Side-chain swaps in a minibinder against an iron-only hydrogenase system regulator

An exposed β-strand poses an awkward chemical problem. Its backbone amides and carbonyls are already satisfied by water, so a binder has to replace that water with well-aligned hydrogen bonds while accommodating the neighbouring side chains. The site here combined such a strand with an adjacent helix and an acidic loop. It belonged to an iron-only hydrogenase system regulator from Bacteroidota, and the sequence used may represent one domain of that protein.

Target sequence: MKRRILGISVSNQRKVAEKVQKILTTYGCSIRTRLGLNETDDDTESGGLILLELIGDENEWIRLESELSAIEHTELKRMDFSS

Starting minibinder, 75 residues: GPPPPVLIEIKDEDFDVKILASPSGKILAYLIIPKKRNVDVSIKSVEFDEDGDPIVTLLVNGEEREFSGDDLIVQ

All structures and effects on binding described here were computed, so they are informed guesses and not measurements.

In the starting model, the binder's third strand ran along the target strand, with binder L28, Y30 and I32 pairing backbone to backbone with target N38, G36 and R34. Binder K26 reached the acidic loop, and binder D40 met the helix at target T25. Each step made one or more swaps in the working design, meaning the best design up to that point, and was judged against it.

Step 1. The swap Y30K replaced a strand tyrosine that lay against target R34, L35 and G36, hydrogen-bonded to R34 and paired with the G36 backbone. Once it was made, the binder was predicted to grip the target far more loosely than the working design did. No reliable bound arrangement emerged, so the lysine's contacts could not be read. Loss of the ring was a plausible cause, perhaps compounded by a positive charge near target R34. The tyrosine stayed.

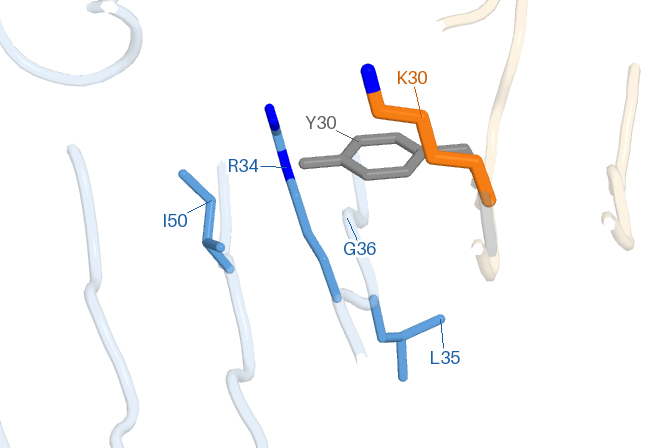
Binder swap Y30K, with the old side chain in gray, the new one in orange, and target R34, L35, G36 and I50 in blue. Each close-up shows one of several predicted models, with close polar atoms joined by dashes; the text counts only contacts that most of the models share.

Step 2. Y30I put a branched hydrocarbon in place of the same ring over target R34, L35 and G36. Were it adopted, the target was expected to be held much more weakly, and it was set aside. Again the binder could not be placed with confidence. Since an uncharged, strand-friendly residue also failed, the likelier explanation for both results was loss of the tyrosine's broad, flat surface.

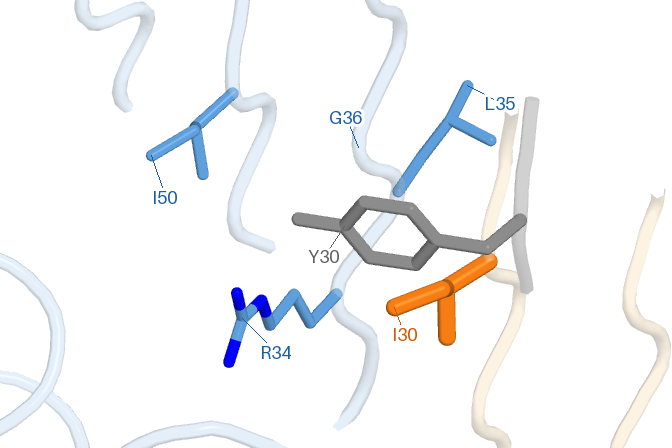
Binder swap Y30I beside target R34, L35, G36 and I50.

Step 3. K26D reversed the charge of a loop lysine that hydrogen-bonded to the backbone of target E39 and D41 and rested on T40. In the prediction, this seemed to leave affinity intact. The aspartate had no lasting contact with the target, which suggested that the lysine's contacts had been worth little. With no gain, the swap was not kept.

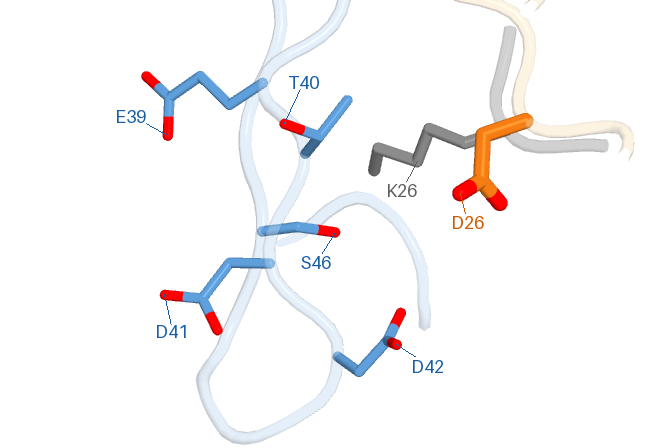
Binder swap K26D near target E39, T40, D41, D42 and S46.

Step 4. I27V shortened a loop residue whose backbone hydrogen-bonded to target N38. With valine in place, the modelled grip was about as tight as before. The bond persisted, as was reasonable for a contact made by the main chain. The working design retained isoleucine.

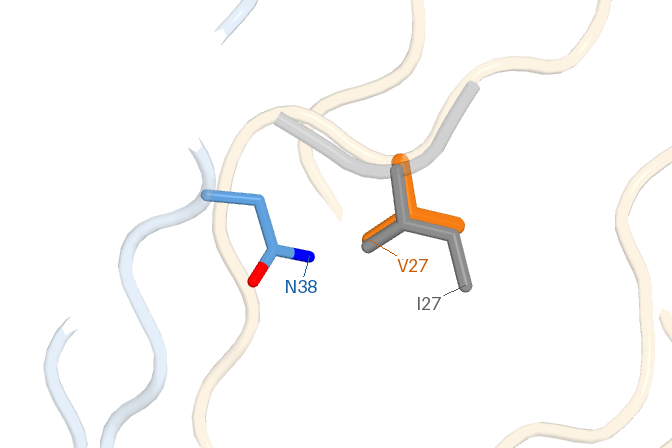
Binder swap I27V beside target N38.

Step 5. P34T replaced a proline in the binder's third strand that only grazed target I31 and R32. With this swap adopted, the target was predicted to be held far more tightly. Threonine paired its backbone with target R32 and also hydrogen-bonded to the backbone of target I31 and R32. Elsewhere, binder D40 settled against target G28, while binder K26 lost its bonds to the acidic loop. Proline has no amide hydrogen to donate, so its replacement probably let the strand pairing extend, with the hydroxyl adding support. P34T entered the working design.

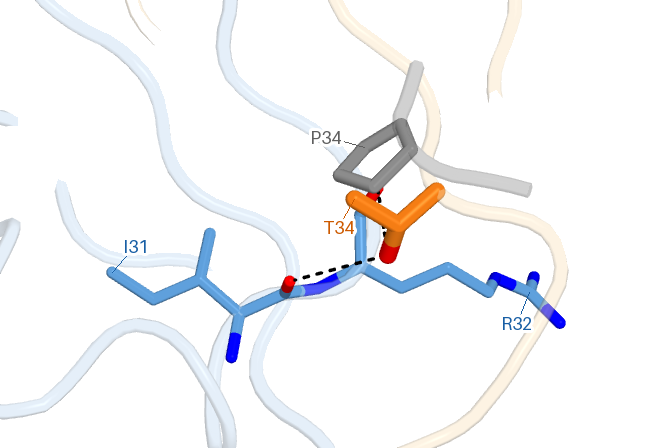
Binder swap P34T beside target I31 and R32.

Step 6. Y30E and T34D were made together, replacing the ring over target R34, L35 and G36 and the hydroxyl bonded to target I31 and R32. The pair seemed to diminish computed affinity greatly. Both positions kept their backbone pairing, the glutamate formed a salt bridge with target R34, and the aspartate lay against target R32. Binder R37 gained contact with target I55, but binder D40 lost its contact with target G28 and a salt bridge it had been making to R34. The new ion pair apparently could not repay the lost ring and hydroxyl, although the two effects could not be separated. Neither swap was kept.

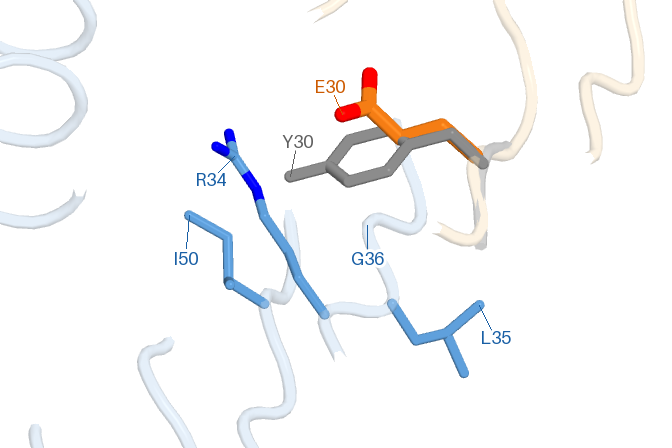
Binder swap Y30E with target R34, L35, G36 and I50.

Step 7. D40N and K44L each removed a charge. The loop aspartate had touched target T25 and G28 and formed the salt bridge to R34, whereas the lysine, on the fourth strand, had no consistent target contact. Once both were made, the binder was predicted to grip more tightly. The asparagine bonded to the backbone of target T25 and stayed against G28, and the leucine found no regular partner. The backbone of binder V41 now bonded to target R34, and binder S42 to target T25, though binder T34 lost its bond to target I31. A better fit along the helix was a plausible reason, but neither swap could be credited alone. Both were carried forward.

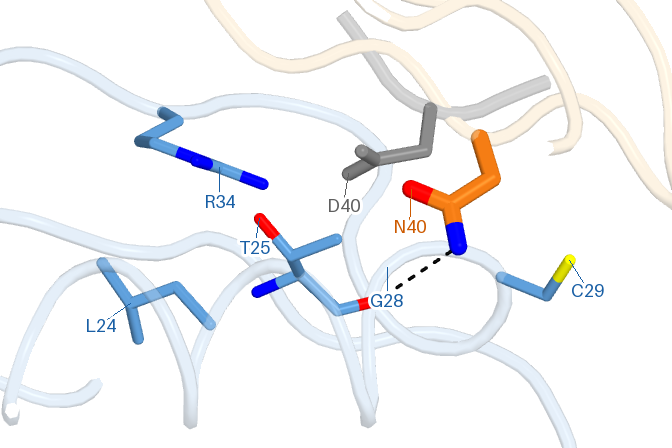
Binder swap D40N among target L24, T25, G28, C29 and R34.

Step 8. L31F enlarged a strand leucine that rested on target L35. Were it adopted, the expected hold on the target would be weaker. The phenylalanine touched target T33 as well as L35, so the contacts did not explain the loss, though the rigid ring may have fitted less comfortably. Leucine was retained.

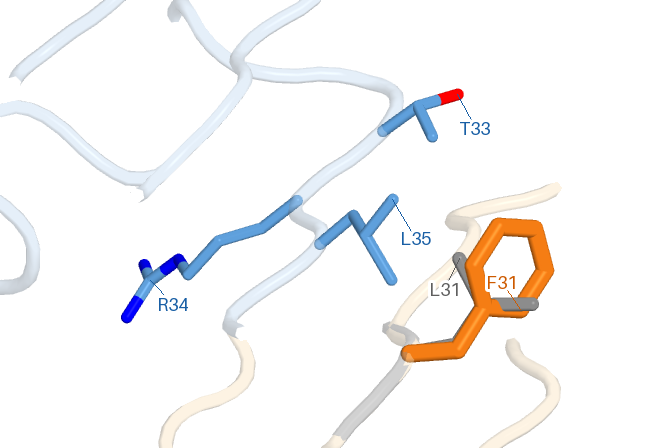
Binder swap L31F beside target T33, R34 and L35.

Step 9. L28K put a charge on a strand position whose backbone paired with target N38. Predicted affinity seemed essentially unchanged. The lysine kept that pairing and also lay against target T40, forming a hydrogen bond to it. Such a bond, if exposed to water, probably offered little net benefit. The swap was not taken up.

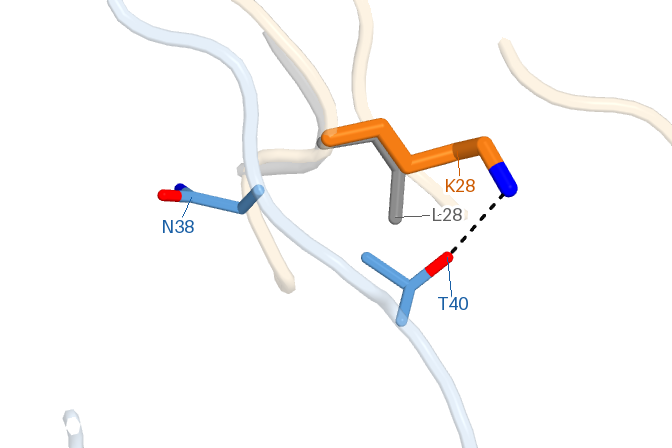
Binder swap L28K near target N38 and T40.

Step 10. L31A trimmed the leucine on target L35, while S42D replaced the fourth-strand serine bonded to target T25. With both made, the modelled grip was far looser. The alanine scarcely reached target R34 and L35. The aspartate bonded to target Q21 and T25 and formed a salt bridge with R34, but binder V41 lost its backbone bond to that arginine. Lost hydrophobic contact, the cost of stripping water from a carboxylate, or both could have outweighed the new bonds. The pair was dropped.

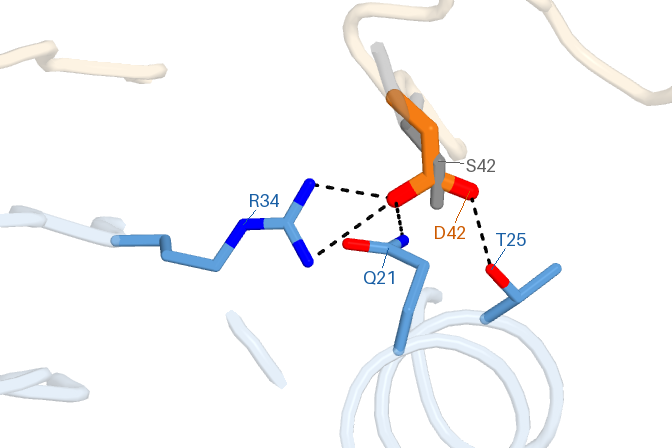
Binder swap S42D with target Q21, T25 and R34.

Step 11. N40S shortened the asparagine that bonded to the backbone of target T25 and touched G28. If it were adopted, the target was predicted to be held about equally tightly. The serine kept only the G28 contact, and binder V41 lost its bond to target R34. New hydrogen bonds from binder Y30 to target R34 and from the backbone of binder I43 to target Q21 may have compensated. The working design kept asparagine.

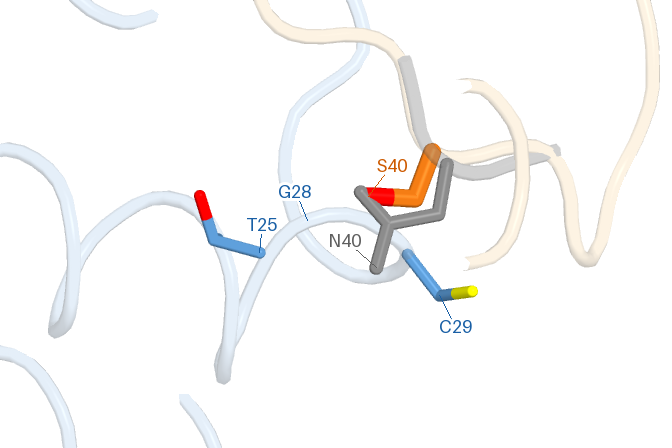
Binder swap N40S near target T25, G28 and C29.

Step 12. I32E replaced a strand isoleucine that paired with the backbone of target R34 and also lay against that residue. The swap seemed to cut predicted affinity sharply and was discarded. The glutamate kept both contacts and added a salt bridge to the arginine, but the bonds from binder V41 to target R34 and from binder S42 to target T25 disappeared. A charge here probably disturbed the nearby polar contacts, where a hydrocarbon had suited the arginine's aliphatic stem.

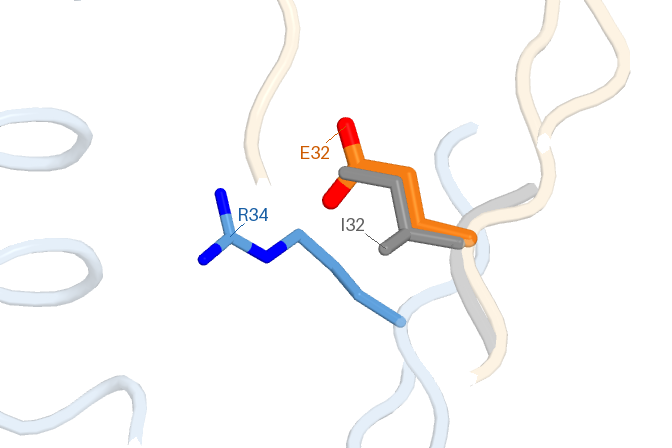
Binder swap I32E beside target R34.

Step 13. P2K changed a loop proline with no regular target contact, and T34K replaced the threonine bonded to the backbone of target R32. Once both were made, the binder was expected to grip more loosely. Binder K2 made no lasting contact. Binder K34 kept the strand pairing, lay against target I31 and R32, and bonded to the backbone of G28, C29 and I31. Binder S42 switched from target T25 to Q21, and target R34 gained a bond to binder Y30 while losing the one to V41. The long lysine may have shifted the fit along the helix, but its effect was not isolated. Neither swap was retained.

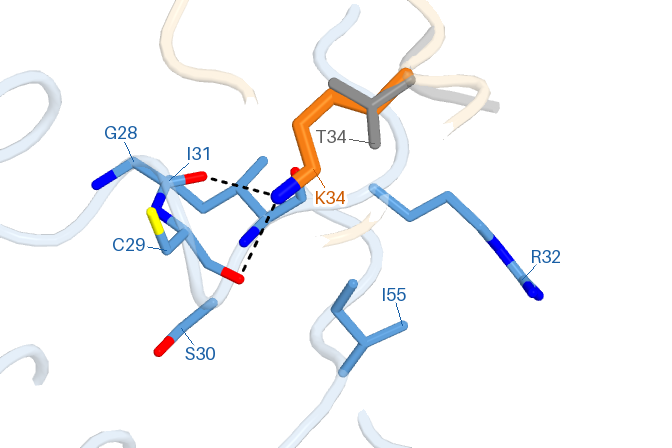
Binder swap T34K among target G28, C29, S30, I31, R32 and I55.

Step 14. A29Y and S42W introduced aromatic rings in place of a strand alanine that just brushed target G36 and L37 and the serine bonded to target T25. Were they adopted, the computed hold would be much weaker. The tyrosine lay on target L37, and the tryptophan contacted target Q21 and R34, with a hydrogen bond to Q21. The serine's bond was gone, as was that from binder V41 to target R34. Added bulk at either site may have kept the surfaces from seating well. Both swaps were left out.

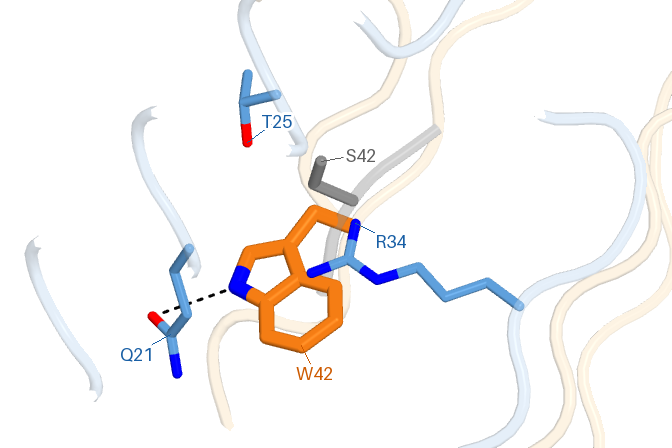
Binder swap S42W with target Q21, T25 and R34.

Step 15. S42V removed the hydroxyl bonded to target T25, and D53N neutralized a fifth-strand residue with no stable target contact. Together they seemed to diminish modelled affinity greatly. The valine touched target Q21 and T25 without a hydrogen bond, the asparagine remained unengaged, and binder V41 again lost its bond to target R34. Every replacement of binder S42 had accompanied a large loss, which suggested a preference for a small hydroxyl side chain, though each had come with a second swap. The working design was unchanged.

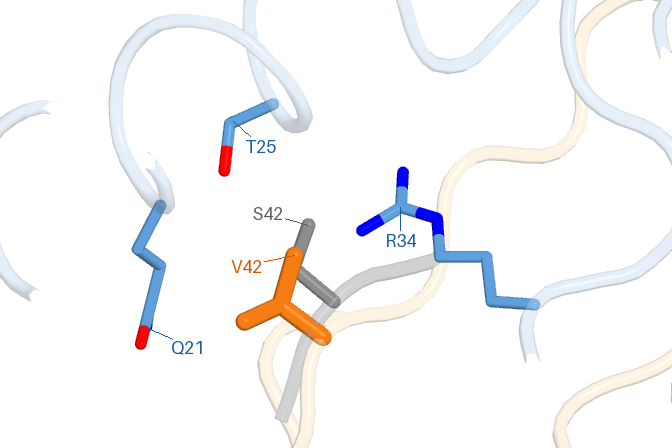
Binder swap S42V with target Q21, T25 and R34.

Step 16. K26Y and I27H altered the binder loop, where the lysine by now only skimmed target E39, T40 and D41, and the isoleucine's backbone bonded to target N38. With both in place, the predicted grip was looser. The tyrosine rested on target D41 and the histidine kept the N38 bond, so the contacts gave no clear reason for the decline. The pair was not kept.

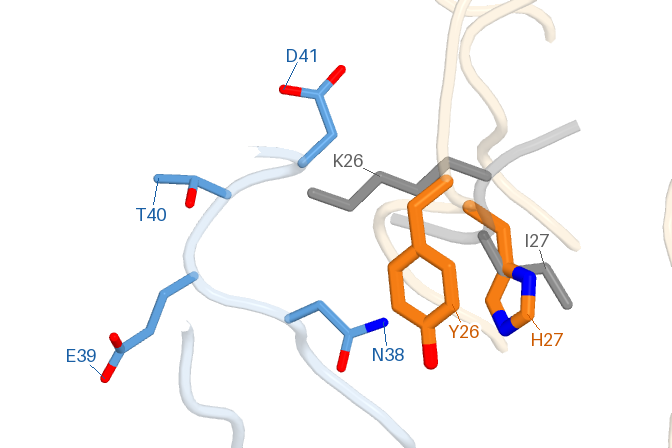
Binder swaps K26Y and I27H near target N38, E39, T40 and D41.

Step 17. I32D put a short acid in place of the isoleucine lying against target R34. Were it adopted, the target was expected to be held far more weakly. The aspartate kept only the backbone pairing. Binder I33 gained contact with target T33, but binder V41 and S42 lost their bonds to target R34 and T25, just as with glutamate. Both acids had failed, with or without a salt bridge, which pointed to a need for nonpolar contact here. Isoleucine stayed.

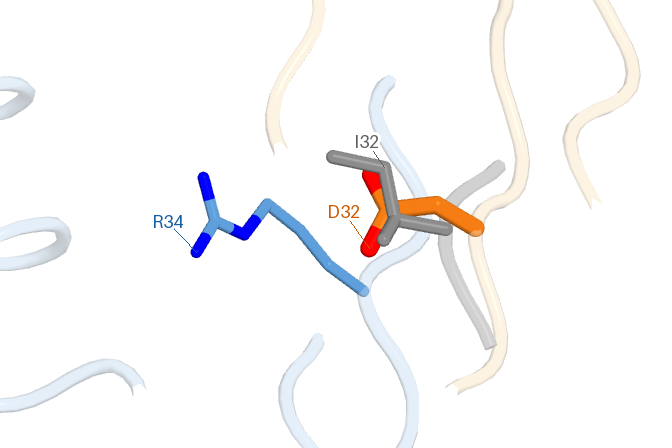
Binder swap I32D beside target R34.

The best design overall was the one from step 7, carrying P34T, D40N and K44L. It was predicted to bind far better than the starting design, and its interface was modelled with confidence.

Final sequence: GPPPPVLIEIKDEDFDVKILASPSGKILAYLIITKKRNVNVSILSVEFDEDGDPIVTLLVNGEEREFSGDDLIVQ

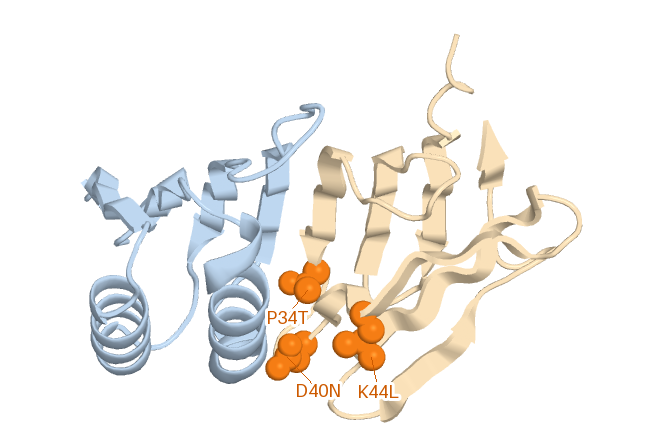
The whole final complex, with the target in pale blue, the binder in pale orange, and the side chains changed by P34T, D40N and K44L as orange spheres.

The predictions favored a binder strand that paired with the target from N38 back to R32, through binder positions 28, 30, 32 and 34. Along that binder strand they preferred tyrosine at 30, leucine at 31 against target L35, and nonpolar isoleucine at 32 against target R34. The clearest gain came from threonine in place of proline at 34, which offered both a backbone amide and a small hydroxyl side chain. Against the target helix they favored compact, neutral, polar binder residues: asparagine or serine at 40 and, less certainly, serine at 42. Binder positions 26 to 28 tolerated the single swaps tried, though not rings at 26 and 27 together.

The changes to avoid in the binder were loss of the ring at 30, acids at 32, phenylalanine at 31, and probably charge at 34 or bulk at 42. Target R34 looked like an obvious partner for an acid, yet every design that added a salt bridge to it was predicted to bind far more weakly. The models favored meeting that arginine with backbone hydrogen bonds and nonpolar surface.